The binder covers a patch on Fe2+ transport system protein A from Hydrogenophilus thermoluteolus where an exposed strand edge runs beside nonpolar helical side chains, with arginines around the rim. Every gain, loss or lack of change described here is estimated by computation, as is every structure, and none is measured.

Target sequence: MIAVTQTHRSVEPSVEQTTQPLWQLAQGASAILAAIEGSDAERLRLLHLGFLPGRRVRMAHHRANHCVVQVGCSRYALAKAVADRIQVVILAGGNEERQ

Starting minibinder, the current lead at the outset: DEEDIEDQLFEAVFEFVEELAKVKDPEEKRKIKRKLYRFVRSFRRNSKLGEPFYGTFIPDGINVAVIFEFDKDNGVIFEFVDFDDDDFEEILD

This is the structural model for those sequences.
């Protein structure tokens, strides 16, 4: 009965499994797209433009009334109101390693 | 400086897109699209952007979007997505 070390991390998403608005993501930080709030039309439009749940997003720049985020190879300039309705999950398992 | 110019490009394009989102009159939308097109062509002519990149600009209201592709030597492509009109006006260079 030899148990090889299982480096399975108990994934901490459930410990830090709260969503926050994308707008509140700190510059340089990454998160996972979780949900889009708003009317069905607005949600479908953002999905059409590539904001799919499960994709990684990185906050590149914060400005006074808009932000620039990176999803895949694309950069997105989003009005604050748009970033406020996009919910993300912070990658808690890699606090200092999240980058 | 090219890095300052890229930042200026992104901010300027976003301002045009925010203006586009505020207008409902198709004729006024066309005027704004033409201004954006001319601005970017002038910017490309006067700058030395190094590598291709893609930008997508989504204003408050999410009623329009502008997808901007700057390709290597001589390609700038705009795609205007107008969710209030399903015709999708593909943009001319």
């Amino acid at each position: 009965m030899i148990a090889v070390t299982q480096t399975h991390r108990s994934v901490e998403p459930s410990v830090e499994q709260t969503t926050q608005p994308l707008w509140q993501l700190a510059q340089g930080a990454s998160a996972i797209l979780a949900a889009i709030e708003g009317s069905d039309a607005e949600r479908l439009r953002l999905l059409h433009l590539g904001f799919l749940p499960g994709r990684r997003v990185r906050m590149a720049h914060h400005r006074a009334n808009h932000c620039v985020v990176q999803v895949g190879c694309s950069r997105y300039a989003l009005a604050k109101a748009v970033a406020d309705r996009i919910q993300v999950v912070i990658l808690a398992g890699g606090n200092e390693e999240r980058q | 400086d090219e890095e300052d110019i890229e930042d200026q490009l992104f901010e300027a394009v976003f301002e045009f897109v925010e203006e586009l989102a505020k207008v409902k009159d198709p004729e006024e939308k066309r005027k704004i699209k033409r201004k954006l097109y001319r601005f970017v062509r002038s910017f490309r002519r006067n700058s030395k952007l190094g590598e291709p990149f893609y930008g997508t600009f989504i204003p408050d209201g999410i009623n329009v979007a502008v997808i901007f592709e700057f390709d290597k030597d001589n390609g700038v492509i705009f795609e205007f997505v107008d969710f209030d009109d399903d015709d999708f006006e593909e943009i001319l260079d």

The binder's first strand pairs with target R75 to A79, its first helix lies across the target's sheet, and a loop meets the target's helices. Residues belong to the binder unless marked as the target's.

What does E11→Y + I58→D do to the starting design?

Prediction: The modelled interaction gets much weaker, with no reliable pose. E11 forms a salt bridge with target R63, while I58 nestles among target L46, L49, F51, L78 and V82. Burying a carboxylate there is probably costly, though the lost bridge may also matter.

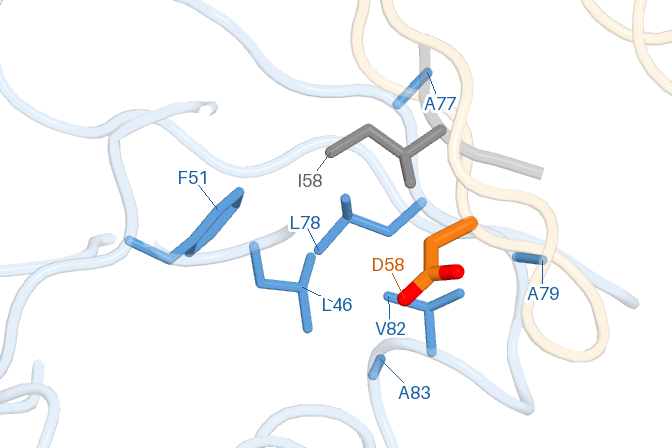
I58→D, overlaid on the earlier design's pose near target L46, F51, L78 and V82, with the old side chain gray, the new one orange and target residues blue. Throughout, dashed lines are the polar contacts of just the one model drawn; the discussion ignores those that don't recur across predictions.

How does Y54→E + I62→G fare?

Prediction: It ranks lower. Position 54 loses its backbone hydrogen bond with target R75. Glycine at 62 keeps a backbone bond to target R45 but gives up isoleucine's packing against target E42, R45, L46 and V82. Either loss could be responsible.

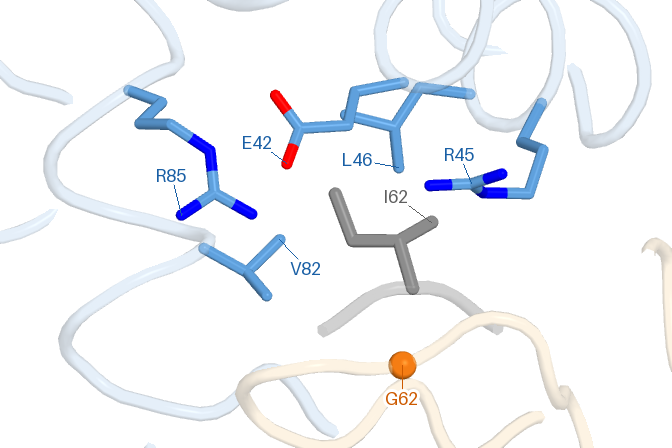
I62→G beside target E42, R45, L46 and V82.

What about D60→A, in the loop?

Prediction: This is predicted to weaken binding. D60 only grazes target A79, A81, V82 and R85. Alanine gains a backbone hydrogen bond to that arginine, but the bond between Y54 and target R75 disappears, so the loop may influence how the strand sits.

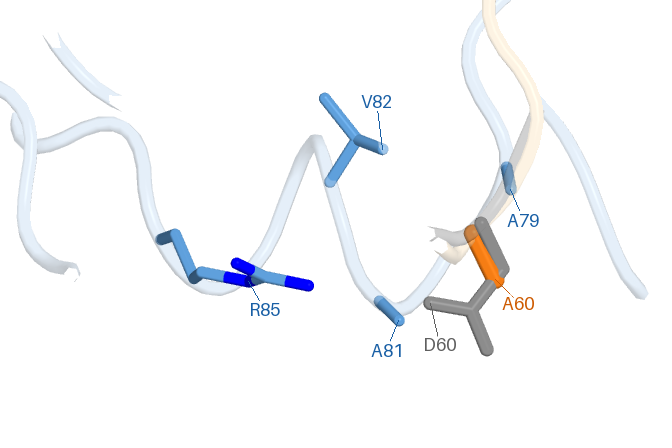
D60→A near target A81, V82 and R85.

Does N63→Q, a longer amide in the same loop, matter?

Prediction: The calculation disfavors it. Both side chains merely brush target R45, so the contacts offer no explanation.

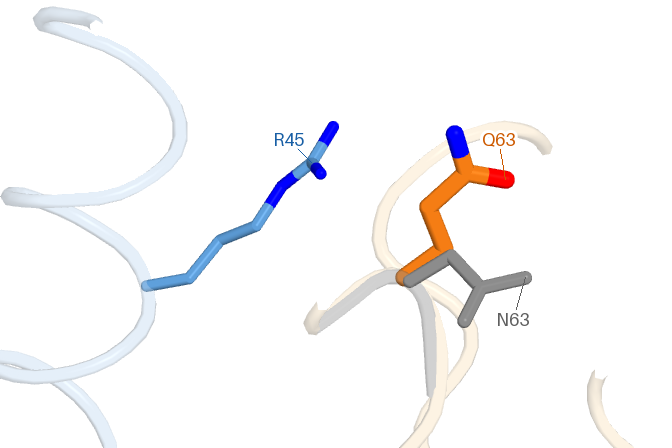
N63→Q near target R45.

What follows from T56→S + I62→L?

Prediction: The variant ranks far lower and finds no dependable pose. T56 pairs through its backbone with target R75 and A77 and rests against target Y76. Both replacements remove branching next to the backbone, which might loosen the strand or spoil the loop's fit.

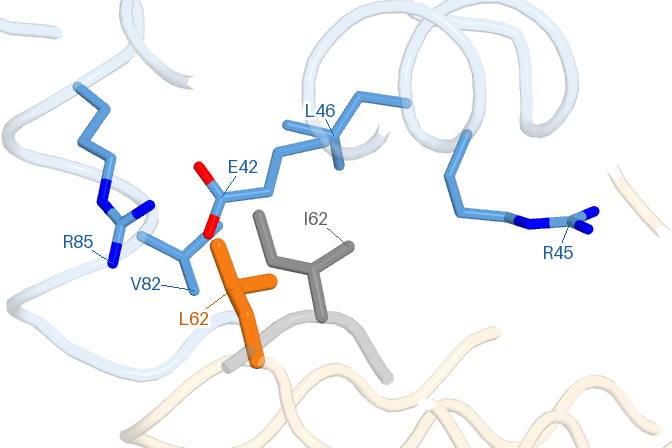
I62→L among target E42, R45, L46 and V82.

And D60→M?

Prediction: It is predicted to impair binding severely, and the binder cannot be placed with confidence. A long nonpolar side chain may suit this spot near target R85 poorly, although aspartate's light contacts leave the cause uncertain.

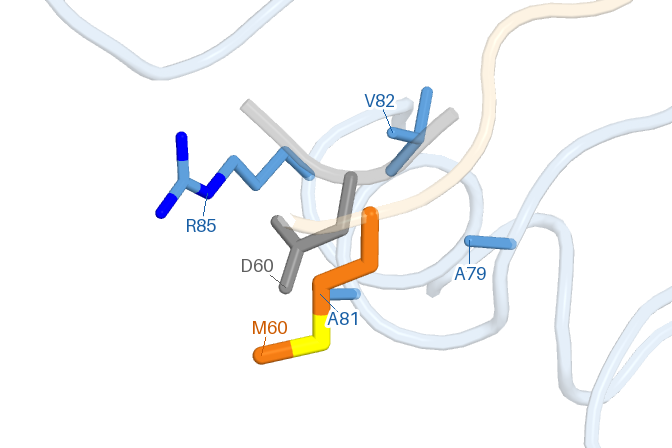
D60→M near target A79, A81 and R85.

What does Y54→E do alone?

Prediction: It ranks higher and becomes the current lead. The backbone bond with target R75 gives way to glancing contact with target S74 and R75, while D7 gains a salt bridge to target R63. Extra negative charge may suit the arginine-rich rim. This also points to I62→G as the liability in the earlier pair.

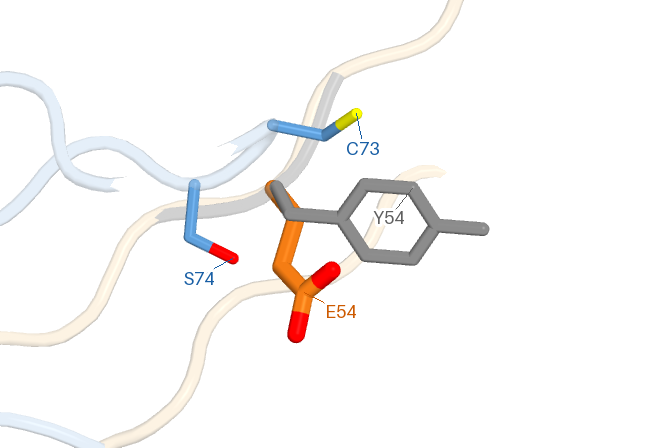
Y54→E beside target C73 and S74.

How does E11→Q + F14→T + F83→W + D84→T compare with the new lead?

Prediction: It is strongly disfavored by the calculation, with no trustworthy pose. In the lead, F14 covers target H66, A77, L78 and A79, and loop residue F83 lies against target R45, H48 and L49, while E11 and D84 make only faint contact. Changing the size of either phenylalanine could disturb packing, but no replacement is isolated.

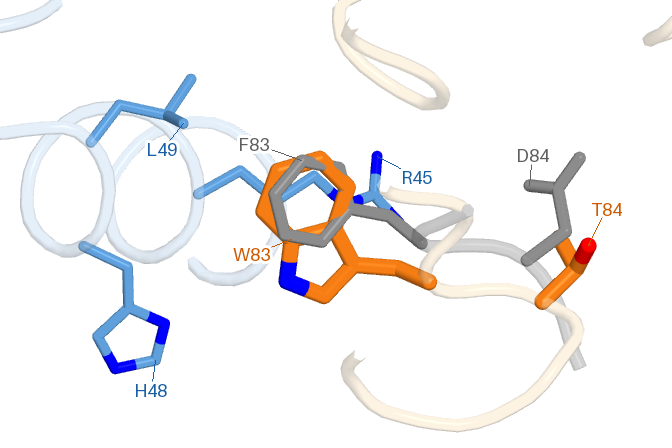
F83→W + D84→T near target R45, H48 and L49.

What happens with F57→M, in the pairing strand?

Prediction: The modelled interaction gets weaker. The ring sits against target A77, which methionine hardly reaches. A broad, rigid side chain seems to fill this space better.

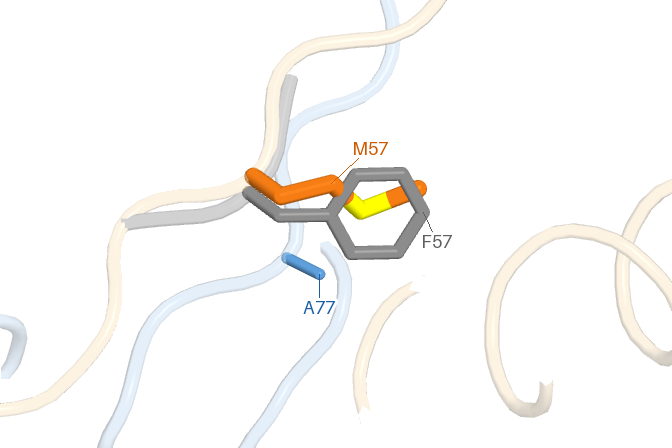
F57→M beside target A77.

Where does E54→R + F83→M land?

Prediction: It ranks far lower, despite new hydrogen bonds from R54 to target S74 and R75, from M83 to target R45, and from E11 to target H66. Position 83 loses its packing on target H48 and L49, and a salt bridge between D60 and target R85 disappears. Those losses, or positive charge near target R75, may outweigh the gains.

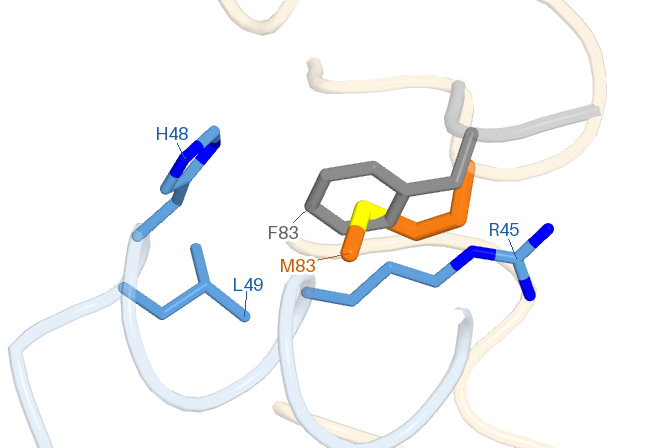
F83→M near target R45, H48 and L49.

What is the effect of E6→D, in the first helix?

Prediction: It is predicted to weaken binding greatly. Both acids form a salt bridge with target R75, so the contacts do not account for this. Aspartate's poorer fit to helices is one possibility.

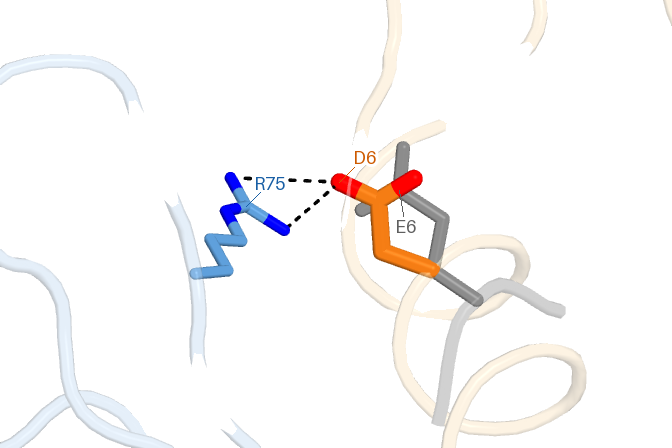
E6→D beside target R75.

And E18→N, further along that helix?

Prediction: The variant ranks lower. A faint contact with target A79 vanishes, which explains little. Asparagine may support the helix less well than glutamate.

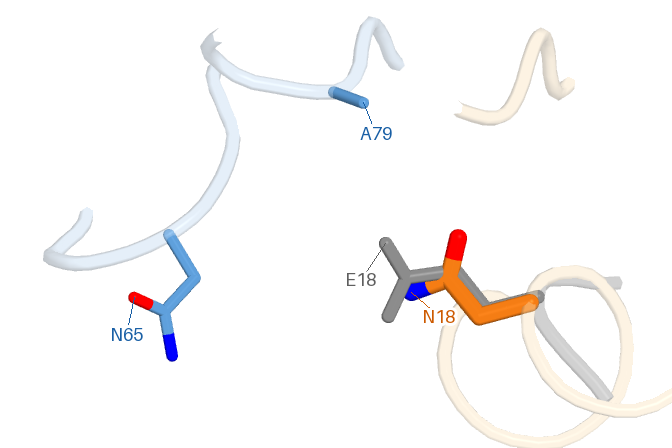
E18→N near target N65 and A79.

How does I62→D play out?

Prediction: The calculation disfavors it. Aspartate forms salt bridges with target R45 and R85, but it gives up isoleucine's packing and sits close to the like charge of target E42. D60 also loses its bridge to target R85. The site appears to prefer a well-fitting nonpolar shape.

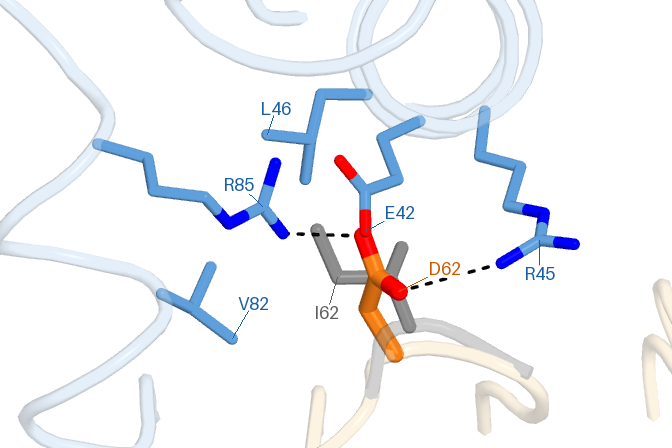
I62→D among target E42, R45 and R85.

What does G55→I bring to the pairing strand?

Prediction: It is predicted to strengthen binding and is carried forward. Glycine scarcely meets target R75, whereas isoleucine packs against target V68, R75, Y76 and A77. Filling that space with a strand-favoring residue plausibly outweighs the loss of D7's hydrogen bond to target H61 and of I58's contact with target F51.

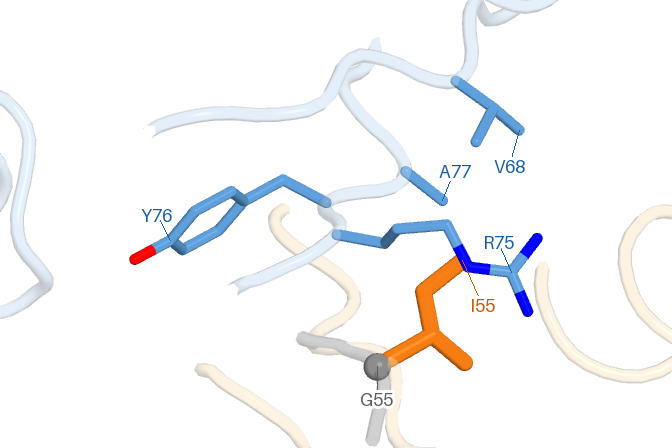
G55→I beside target V68, R75, Y76 and A77.

What comes of E6→R + D7→M?

Prediction: The modelled interaction gets stronger, and both replacements join the current lead. R6 trades a salt bridge with target R75 for a like-charge approach. M7 gives up the bridge to target R63, which E11 takes over, and extends its packing from target H61 to V68. D60's bridge to target R85 is lost. The added packing may pay for the charge penalty, but neither replacement is tested alone.

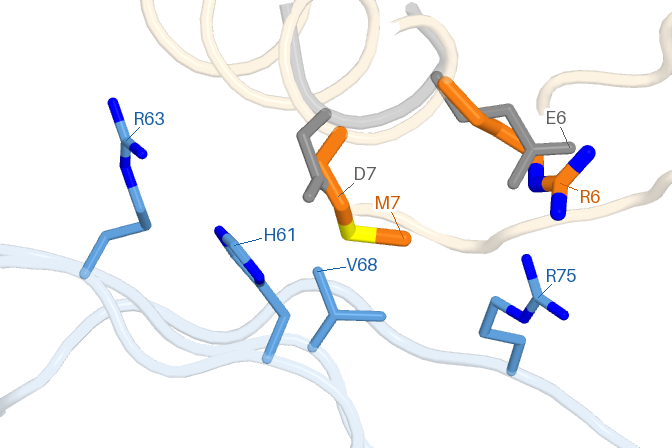
E6→R + D7→M near target H61, R63, V68 and R75.

How about E11→L + F14→V + D60→Q + F88→Y?

Prediction: It ranks far lower, with no convincing pose. Leucine cannot reproduce E11's bridge to target R63, and valine offers less surface than F14 to target H66 and A77 to A79. D60 had rested on target A81, while F88 had no stable contact. This is the second sharp drop involving positions 11 and 14, which is suggestive without isolating either.

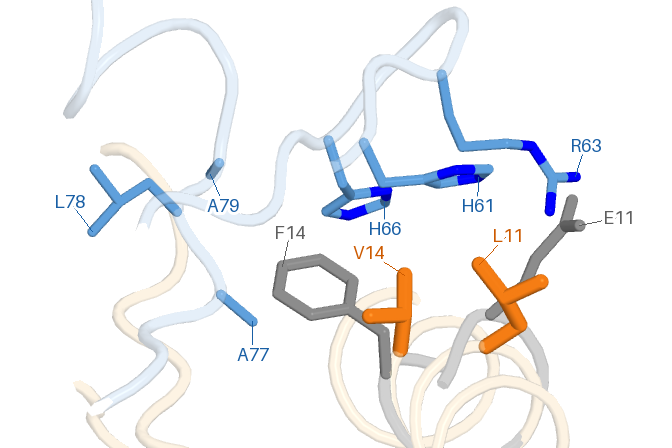
E11→L + F14→V near target R63, H66, A77 and A79.

What results from F10→V + D60→S + F83→Y + F88→T?

Prediction: The set is favored by the calculation and is kept. V10 touches the target only lightly, as F10 does in the lead. S60 eases off target A81, Y83 holds target R45 but releases L49, and T88 makes no lasting contact. I62 gains packing on target R85, while M7 loses target V68 and F14 loses target A77 and L78. The contacts do not clearly explain the gain or single out a replacement.

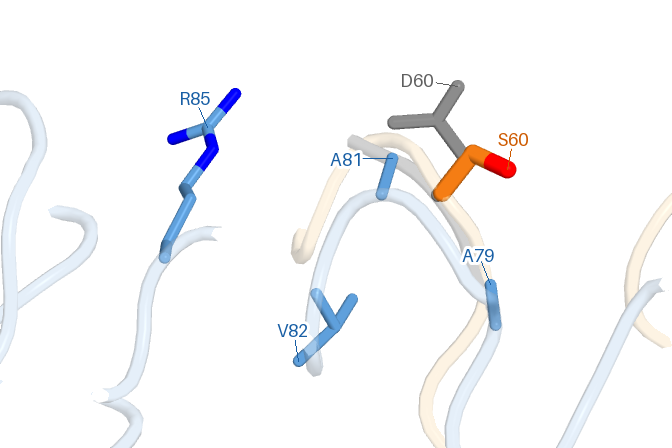
D60→S near target A79, A81, V82 and R85.

This last variant is the overall best, ranking far above the start with a confidently modelled interface. It carries E6→R + D7→M + F10→V + Y54→E + G55→I + D60→S + F83→Y + F88→T.

Final sequence: DEEDIRMQLVEAVFEFVEELAKVKDPEEKRKIKRKLYRFVRSFRRNSKLGEPFEITFIPSGINVAVIFEFDKDNGVIFEFVDYDDDDTEEILD

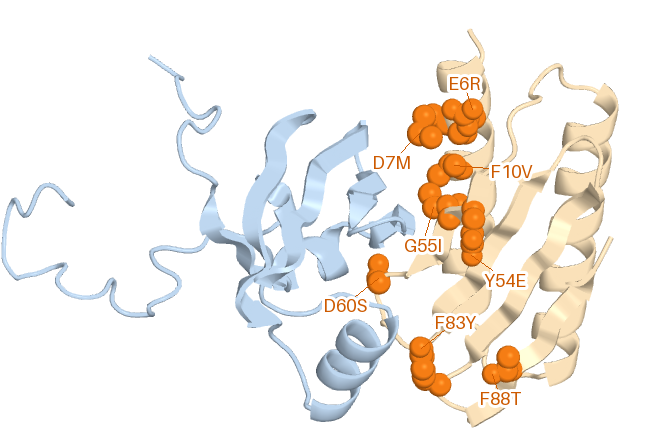
The whole final complex, with the target pale blue, the binder pale orange and side chains that differ from the start as orange spheres.

What does this target want from a binder? The predictions favor a strand that pairs with the target's edge through the backbones of T56 and I58, with a branched nonpolar side chain at 55 and an aromatic ring at 57. They also favor I62 against target R45, L46 and V82. The best design keeps I58 among the target's leucines, A65 on target L49 and an aromatic at 83 against target R45. Its helix packs M7 on target H61 and both E11 and F14 on target H66, while E3 and E15 hydrogen-bond to target H61 and N65. Several of these roles rest on contacts or combined replacements only.

The calculations argue against acids in the nonpolar patch, alanine or methionine at 60, glutamine at 63, aspartate at 6 and asparagine at 18, and they advise caution in altering 11 and 14 together. Small polar residues appear to suit position 60. Added salt bridges and hydrogen bonds do not by themselves improve predicted binding, particularly when they come at the cost of packing.